# Editing a minibinder against a bacterial HEAT repeat domain-containing protein

The starting design was a 76-residue helical minibinder that lay against a bacterial HEAT repeat domain-containing protein, mainly through its first helix.

Target sequence: MQIFQSEAELLQALDKHDALVRRCVDGTIGFWEFCEEYADFYAFHALDGHESDEEERALLEKHDSRIEPHRVISYEILGKVCSDEDARRKIYREAGRFGSARAVELLSRVDFGP

Starting design: MSKERILQYLRLQLLMSSSDASEEFEEKSGKFLNDENVTAEEILNAFRESIEGLDEEDKEKLLEKAEKFLKFAFGR

Predicted starting complex, target first:
Amino acid sequence: MQIFQSEAELLQALDKHDALVRRCVDGTIGFWEFCEEYADFYAFHALDGHESDEEERALLEKHDSRIEPHRVISYEILGKVCSDEDARRKIYREAGRFGSARAVELLSRVDFGP
Amino acid sequence: MSKERILQYLRLQLLMSSSDASEEFEEKSGKFLNDENVTAEEILNAFRESIEGLDEEDKEKLLEKAEKFLKFAFGR
Repeated sequence: MQIFQSEAELLQALDKHDALVRRCVDGTIGFWEFCEEYADFYAFHALDGHESDEEERALLEKHDSRIEPHRVISYEILGKVCSDEDARRKIYREAGRFGSARAVELLSRVDFGP
Repeated sequence: MSKERILQYLRLQLLMSSSDASEEFEEKSGKFLNDENVTAEEILNAFRESIEGLDEEDKEKLLEKAEKFLKFAFGR
């Protein structure tokens, strides 16, 4: 199956979601608004290639350096964030969870490369 | 898609609506990580149970997202 019909479509999607990250980091949108607009990107766009045919997998591999930051965001930030209330609780901190303020800080540190 | 990633996505969807529902889902779904035979319907049932206390509009929206995602994640 192909989610992106062309290289141009993939690059446009990456540009859009790169921009969403920057808007969250610079404070233009709040973290939870960012989540609502962003969370489906990695999950549904087959950026790990699990629903992709051979041609699309090759395209994703070609642009891995552009995709890798979004993999990090999805797995290491969105997969571990909890409510700000729970982030104050020792059990959640010991489990490696964090609230929205730490999540935004982590977003600002993601390496988008050159 | 790994089961860990499937459950993490669903947890996040609940978290954006209700931290209590998110916590309940995480508790109910923990057993799925060690169950190689878990089905999308079993995961969806746990998700449905976790949202019982929410408004009907929120439940409908969340269920639609969960159903769509699980269909995609299980290759359907």

Along helix 1, the binder's Tyr9, Leu12, Leu15 and Met16 covered a largely nonpolar target surface including Trp32, Cys35, Ala43 and Leu78. Helix 2 reached the target's Tyr92 and Arg97, while helix 4 rested on the target's Phe44.

All structures and binding effects here were computed and would need testing by experiment. Each design was compared with the parent, the best design up to that point. Residues belong to the binder unless marked as the target's.

## p.Gln13Phe and p.Phe69Met

Together, these edits pushed predicted binding downward. Phe13 in helix 1 only grazed the target, like the glutamine, and Met69 in helix 4 still met target Ala43 and Phe44. Tyr9, however, lost its hydrogen bond to target Asp40, so the cost may have been indirect.

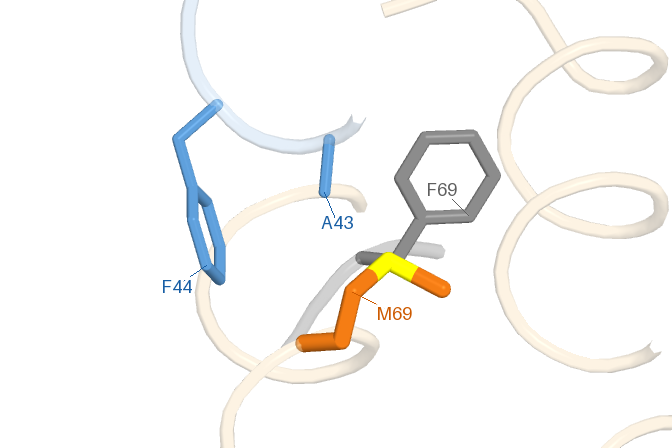
Close-up of p.Phe69Met with target Ala43 and Phe44, showing the old side chain in gray, the new one in orange and target residues in blue. Each close-up shows one of several predicted models, with close polar atoms joined by dashes; the discussion ignores those that don't recur across predictions.

## p.Met1Leu and p.Tyr9Asn

The modelled effect of this pair on binding was detrimental. Leu1 traded packing against target His50 for a backbone hydrogen bond. Tyr9 had covered target Ala39, Ala43 and Phe44 while bonding to Asp40. Asparagine, probably too short for that span, touched only target Tyr42.

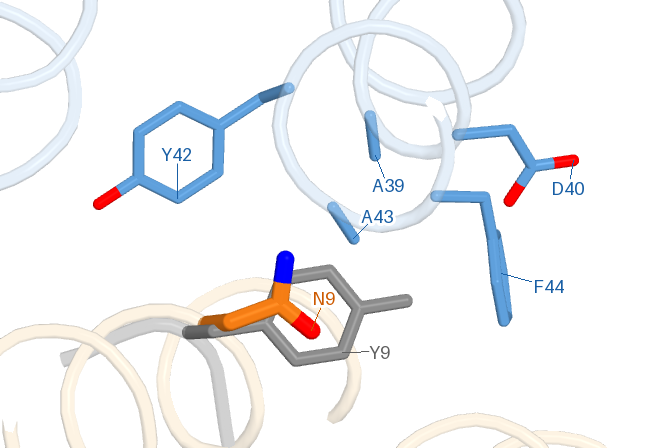
p.Tyr9Asn with target Ala39, Asp40, Tyr42, Ala43 and Phe44.

## p.Leu15Phe and p.Phe72Trp

Given these edits, predicted binding dropped sharply. Leu15 had nestled against target Trp32 and Val81 to Ser83, and Phe72 against target Phe44, Ala46, His50 and Glu51. Larger side chains may have crowded either site, but the complex could not be modelled reliably enough to tell.

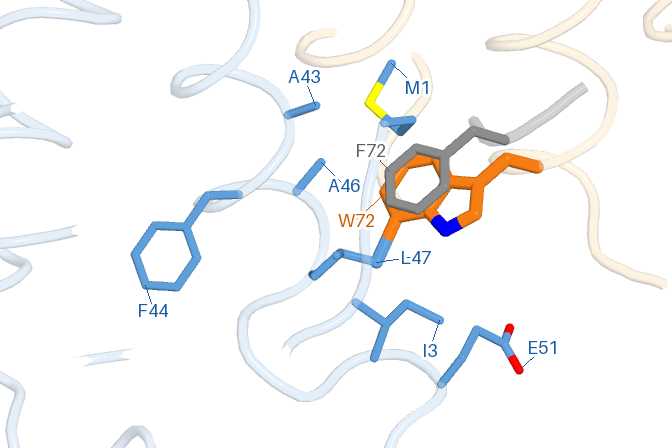
p.Phe72Trp with target residues including Ile3, Phe44, Ala46 and Glu51.

## p.Tyr9Trp and p.Glu26Tyr

This pair was a predicted loss for binding. Trp9 still covered target Ala39 and Ala43 but lacked the hydroxyl that had bonded to target Asp40. In helix 2, neutral Tyr26 gave up the salt bridge to target Arg97, which Glu23 took over.

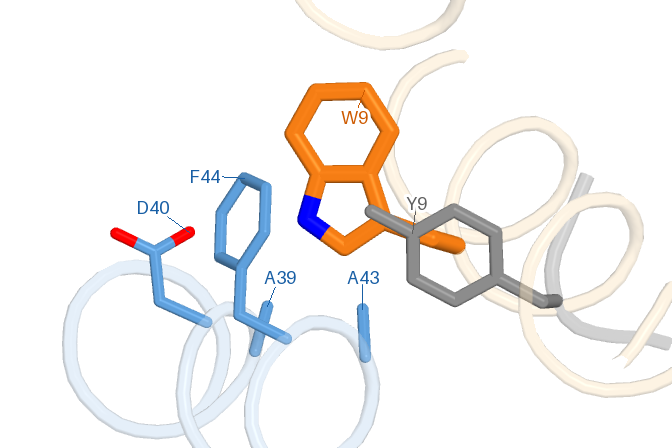
p.Tyr9Trp with target Ala39, Asp40, Ala43 and Phe44.

## p.Gln8Asn and p.Met16Leu

This design was expected to bind more strongly than the parent. The shorter Asn8 added a hydrogen bond to the backbone of target Gly79, and Arg5 gained one to that of target Ala43. Leu16 kept the packing against target Cys35 and Glu36, perhaps with less flexibility to lose on binding. Both edits were carried forward in the new parent.

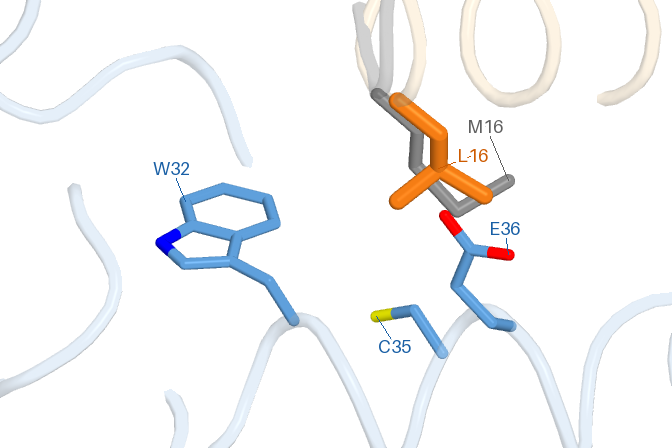
p.Met16Leu with target Trp32, Cys35 and Glu36.

## p.Arg5Ala and p.Leu15Ile

Predicted affinity for the target decreased with these helix 1 edits. Ala5 still touched target Tyr75 but lost arginine's salt bridge to target Asp48 and its bond to the Ala43 backbone. Ile15, branching closer to the main chain than leucine, no longer reached target Val81.

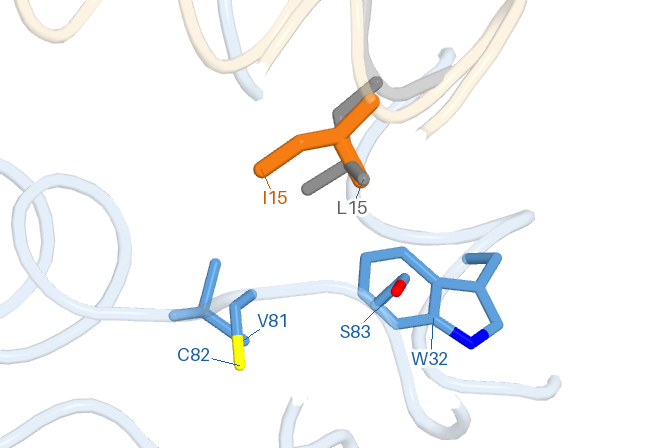
p.Leu15Ile with target Trp32, Val81, Cys82 and Ser83.

## p.Tyr9Met and p.Phe72Ser

These edits moved computed binding downward. Met9 lay against target Ala43 and Tyr75 and could not bond to Asp40, although Gln13 stepped in. Ser72 hydrogen-bonded to target His50 and Glu51 but left Phe44. The new polar contacts apparently did not make up for the missing rings.

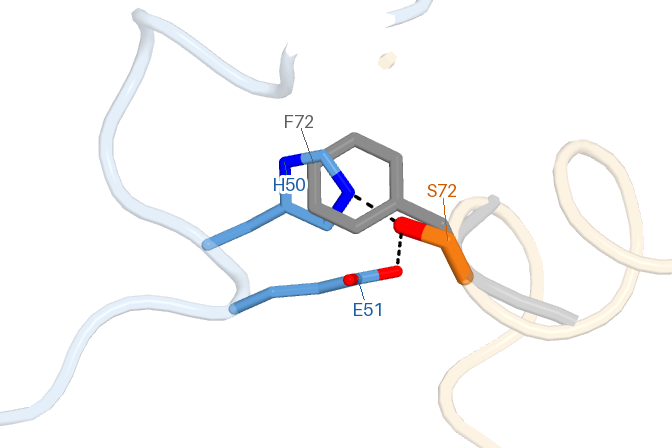
p.Phe72Ser with target His50 and Glu51, with the old binder laid onto the new pose.

## p.Arg5Tyr and p.Glu26Tyr

The predicted effect of the two tyrosines was unfavorable. Tyr5 spread over target Tyr42, Ala43, Ser74 and Tyr75, while Tyr26 only brushed target Arg97. The salt bridges to target Asp48 and Arg97 were both gone, suggesting that charge pairing mattered more than added packing.

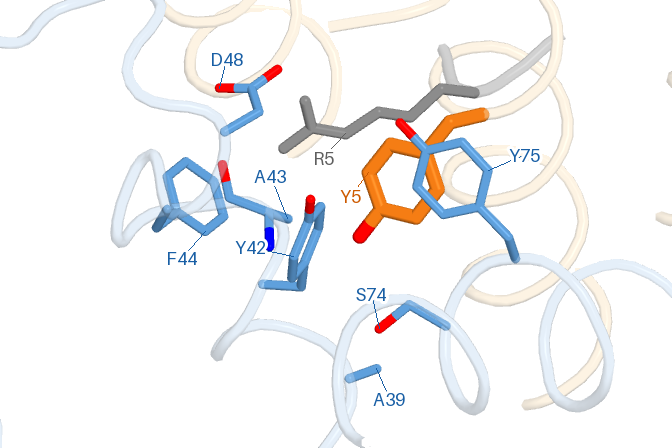
p.Arg5Tyr with target residues including Tyr42, Ala43, Asp48, Ser74 and Tyr75.

## p.Leu16Met and p.Ser19Thr

With these edits, modelled binding fell. Met16 met target Cys35 and Glu36 as leucine had, and Thr19 in helix 2 sat closer against target Ser83 than serine had. The contacts did not explain the decline.

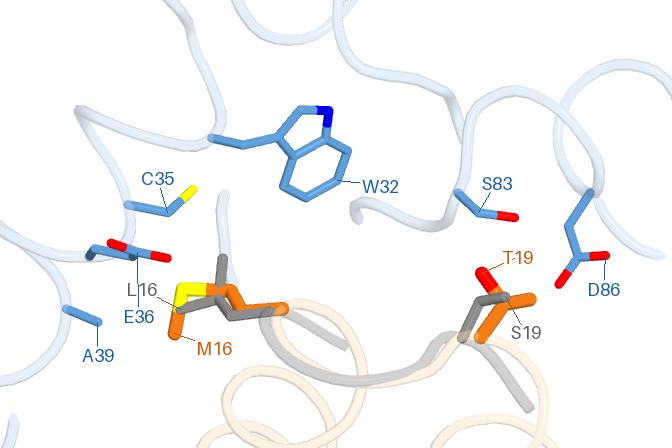
p.Leu16Met and p.Ser19Thr with target residues including Cys35, Glu36 and Ser83.

## p.Arg5Asn and p.Asn8Gln

This combination came out as a loss for predicted binding. Asn5 bonded to target Tyr75 and Gln8 to target Tyr42. Those bonds replaced the ones to the backbone of target Ala43 and Gly79 and the salt bridge to Asp48, seemingly a poor exchange.

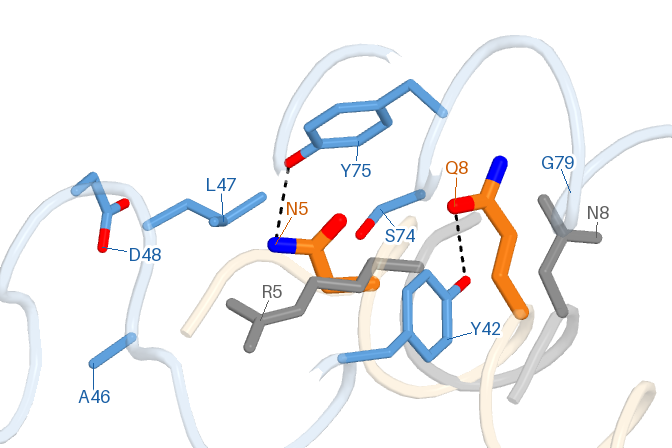
p.Arg5Asn and p.Asn8Gln with target residues including Tyr42, Asp48, Tyr75 and Gly79.

## p.Tyr9Phe and p.Leu12Met

This design was expected to bind far more weakly than the parent. Phe9 lay on target Asp40, Ala43 and Phe44 with no hydroxyl to offer the carboxylate. Met12 kept target Leu78 but exchanged Tyr42 for Cys35. The missing hydrogen bond was a plausible cause, though neither edit was tried alone.

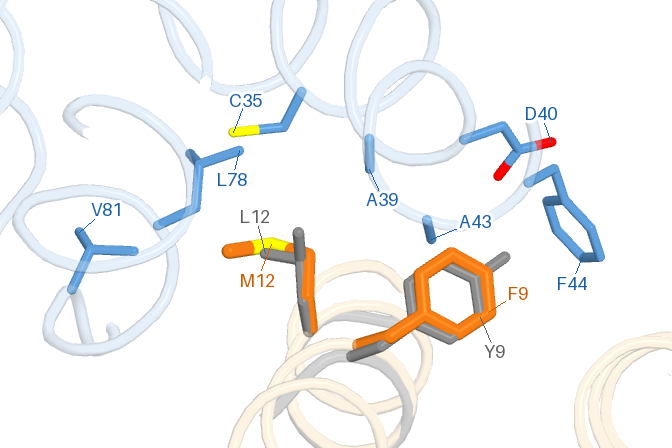
p.Tyr9Phe and p.Leu12Met with target residues including Cys35, Asp40, Phe44 and Leu78.

## p.Glu23Asn and p.Phe69Ile

This design's computed affinity increased. Glu23 in helix 2 had held a negative charge beside target Asp86. Neutral Asn23 hydrogen-bonded to both target Asp86 and Tyr92, probably turning repulsion into attraction. Ile69 kept the packing on target Ala43 and Phe44, and its own contribution was unclear. Both edits passed into the new parent.

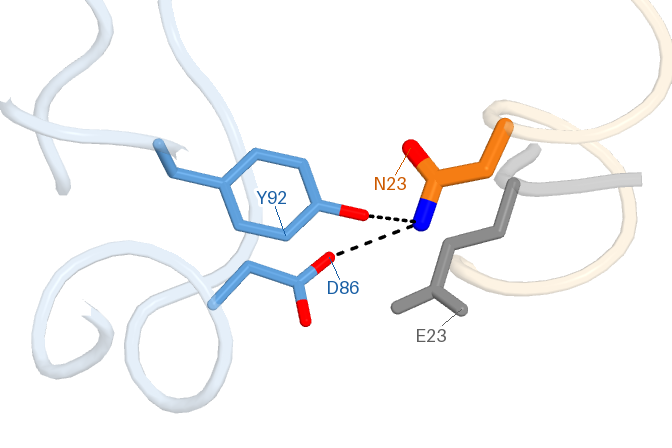
p.Glu23Asn with target Asp86 and Tyr92.

## p.Arg11Trp and p.Leu16Met

These edits drove predicted binding steeply downward. Arg11 in helix 1 had bonded to the backbone of target Leu78 and Val81, despite the like charge of target Arg97 nearby. Trp11 found no lasting contact, and Met16 lost leucine's reach to target Trp32.

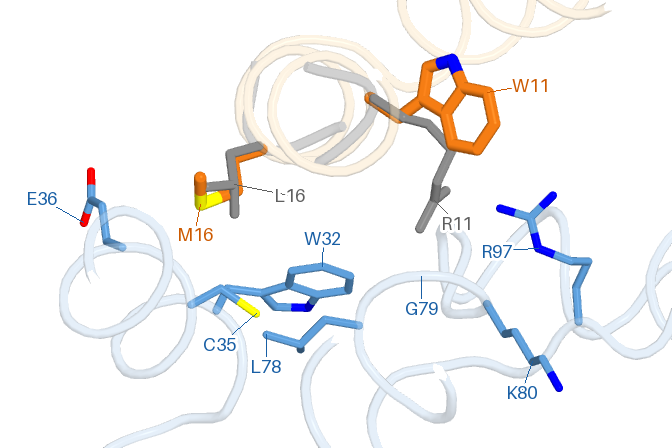
p.Leu16Met and p.Arg11Trp with target residues including Trp32, Cys35, Leu78 and Arg97.

## p.Glu4Leu and p.Leu12Tyr

The modelled effect of this pair was strongly detrimental. Leu4 in helix 1 rested on target Tyr75, as glutamate had. Tyr12 kept target Leu78 but shifted from Cys35 to Ala39. Its ring may have been too bulky, although the contacts changed little for so large a drop.

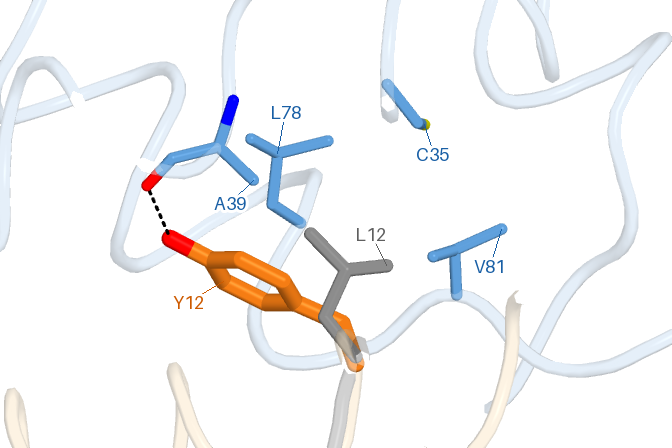
p.Leu12Tyr with target Cys35, Ala39, Leu78 and Val81.

## p.Leu15His and p.Ser19Asn

Given these edits, expected binding fell a long way. Asn19 gained hydrogen bonds to target Ser83 and Asp86, but the polar His15 lost target Val81 and Cys82, and Leu12 came off target Leu78. The lost nonpolar packing probably outweighed the new bonds.

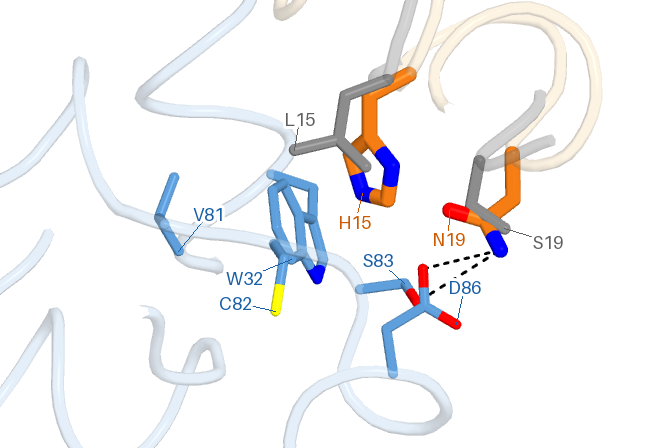
p.Leu15His and p.Ser19Asn with target Trp32, Val81, Cys82, Ser83 and Asp86.

## p.Arg5Phe and p.Arg11Gln

Replacing both arginines was a large predicted loss for binding. Phe5 lay against target Ala43, Ser74 and Tyr75, without the salt bridges Arg5 now made to target Asp48 and Glu51. Gln11 removed the like charge near target Arg97, but also the backbone bonds to target Leu78 and Val81.

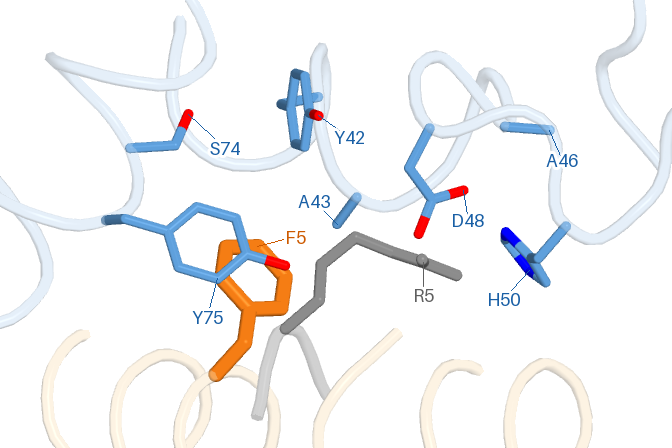
p.Arg5Phe with target residues including Ala43, Asp48, Ser74 and Tyr75.

## p.Tyr9Leu and p.Phe72Ser

For this design, binding was expected to be much weaker than the parent's. Leu9 touched only target Asp40, with no hydrogen bond. Ser72 merely grazed target Glu51, where phenylalanine had also covered Ile3, Phe44 and Ala46. Neither ring remained to cover target Phe44, which may explain the drop.

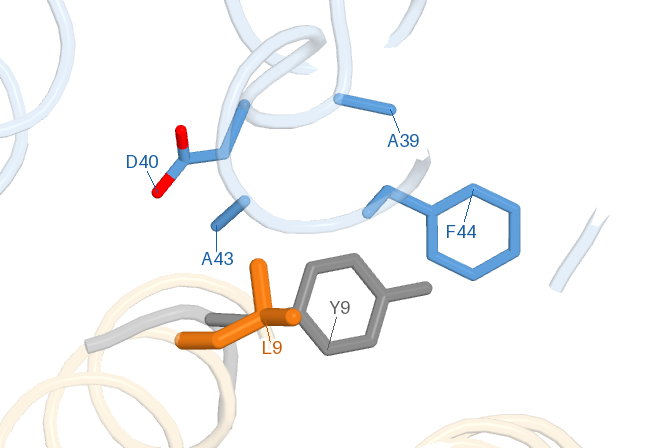
p.Tyr9Leu with target Ala39, Asp40, Ala43 and Phe44.

## p.Arg5Phe and p.Ile69Met

Modelled affinity decreased with this pair. Phe5 again traded salt bridges for packing, and Met69 kept target Phe44 but lost Ala43. The decline was smaller than when p.Arg5Phe came with p.Arg11Gln, hinting that Arg11 mattered in its own right.

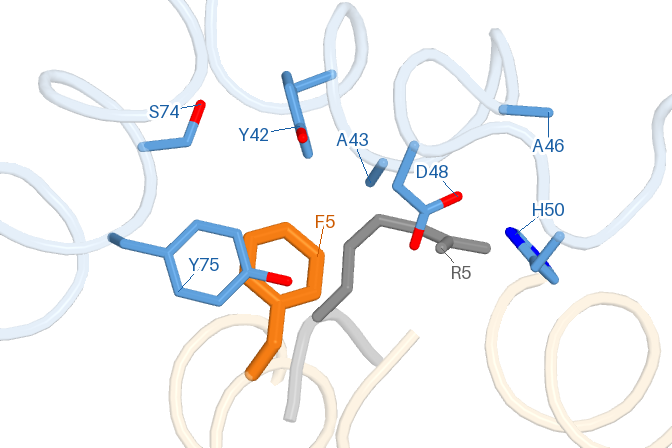
p.Arg5Phe with target residues including Tyr42, Ala43, Asp48 and Tyr75.

## p.Glu4Ala and p.Leu15Glu

These edits pushed predicted binding far downward. Ala4 no longer reached target Tyr75. Glu15 bonded to the backbone of target Ser83 but lost Val81. It also placed a negative charge in a largely nonpolar site near target Asp86, which was probably costly.

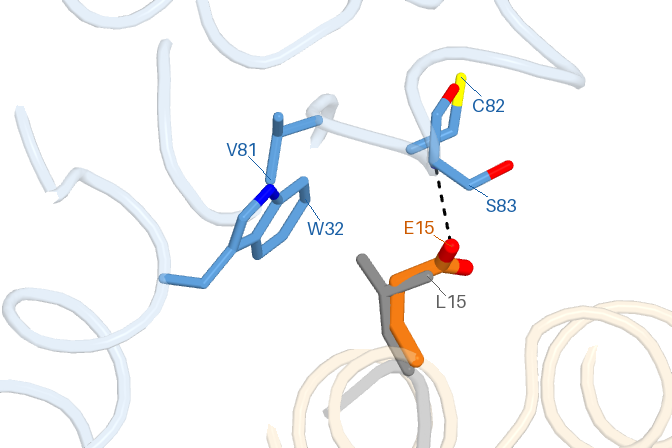
p.Leu15Glu with target Trp32, Val81, Cys82 and Ser83.

## The best design

The best design carried p.Gln8Asn, p.Met16Leu, p.Glu23Asn and p.Phe69Ile. It was predicted to bind far better than the start, and its interface was modelled with confidence.

Final sequence: MSKERILNYLRLQLLLSSSDASNEFEEKSGKFLNDENVTAEEILNAFRESIEGLDEEDKEKLLEKAEKILKFAFGR

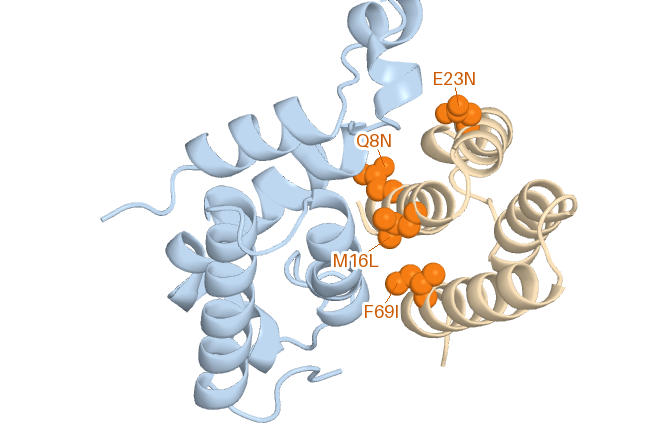
The whole final complex, with the target in pale blue, the binder in pale orange and side chains that differ from the start as orange spheres.

## What this target wants from a binder

Edits always came in pairs, so preferences at single positions were inferences. The predictions favored an interface carried by helix 1, with leucines at 12, 15 and 16 over target Trp32, Cys35, Leu78 and Val81. Tyr9 supplied both a ring for target Ala43 and Phe44 and a hydroxyl for Asp40. Arg5 paired with target Asp48 and Glu51, and Arg11 bonded to the backbone of target Leu78 and Val81. Asn8 arrived with a gain, though its bond to target Gly79 was not retained in the final model.

In helix 2, the predictions favored a neutral amide at 23 beside target Asp86 and Tyr92, and an acid at 26 facing target Arg97. In helix 4, they favored nonpolar cover for target Phe44 from Ile69 and Phe72.

They argued against bulkier or polar replacements for Leu12 and Leu15, negative charge near target Asp86, and giving up Tyr9, Phe72, Arg5 or Arg11. New hydrogen bonds did not rescue designs that had lost these anchors.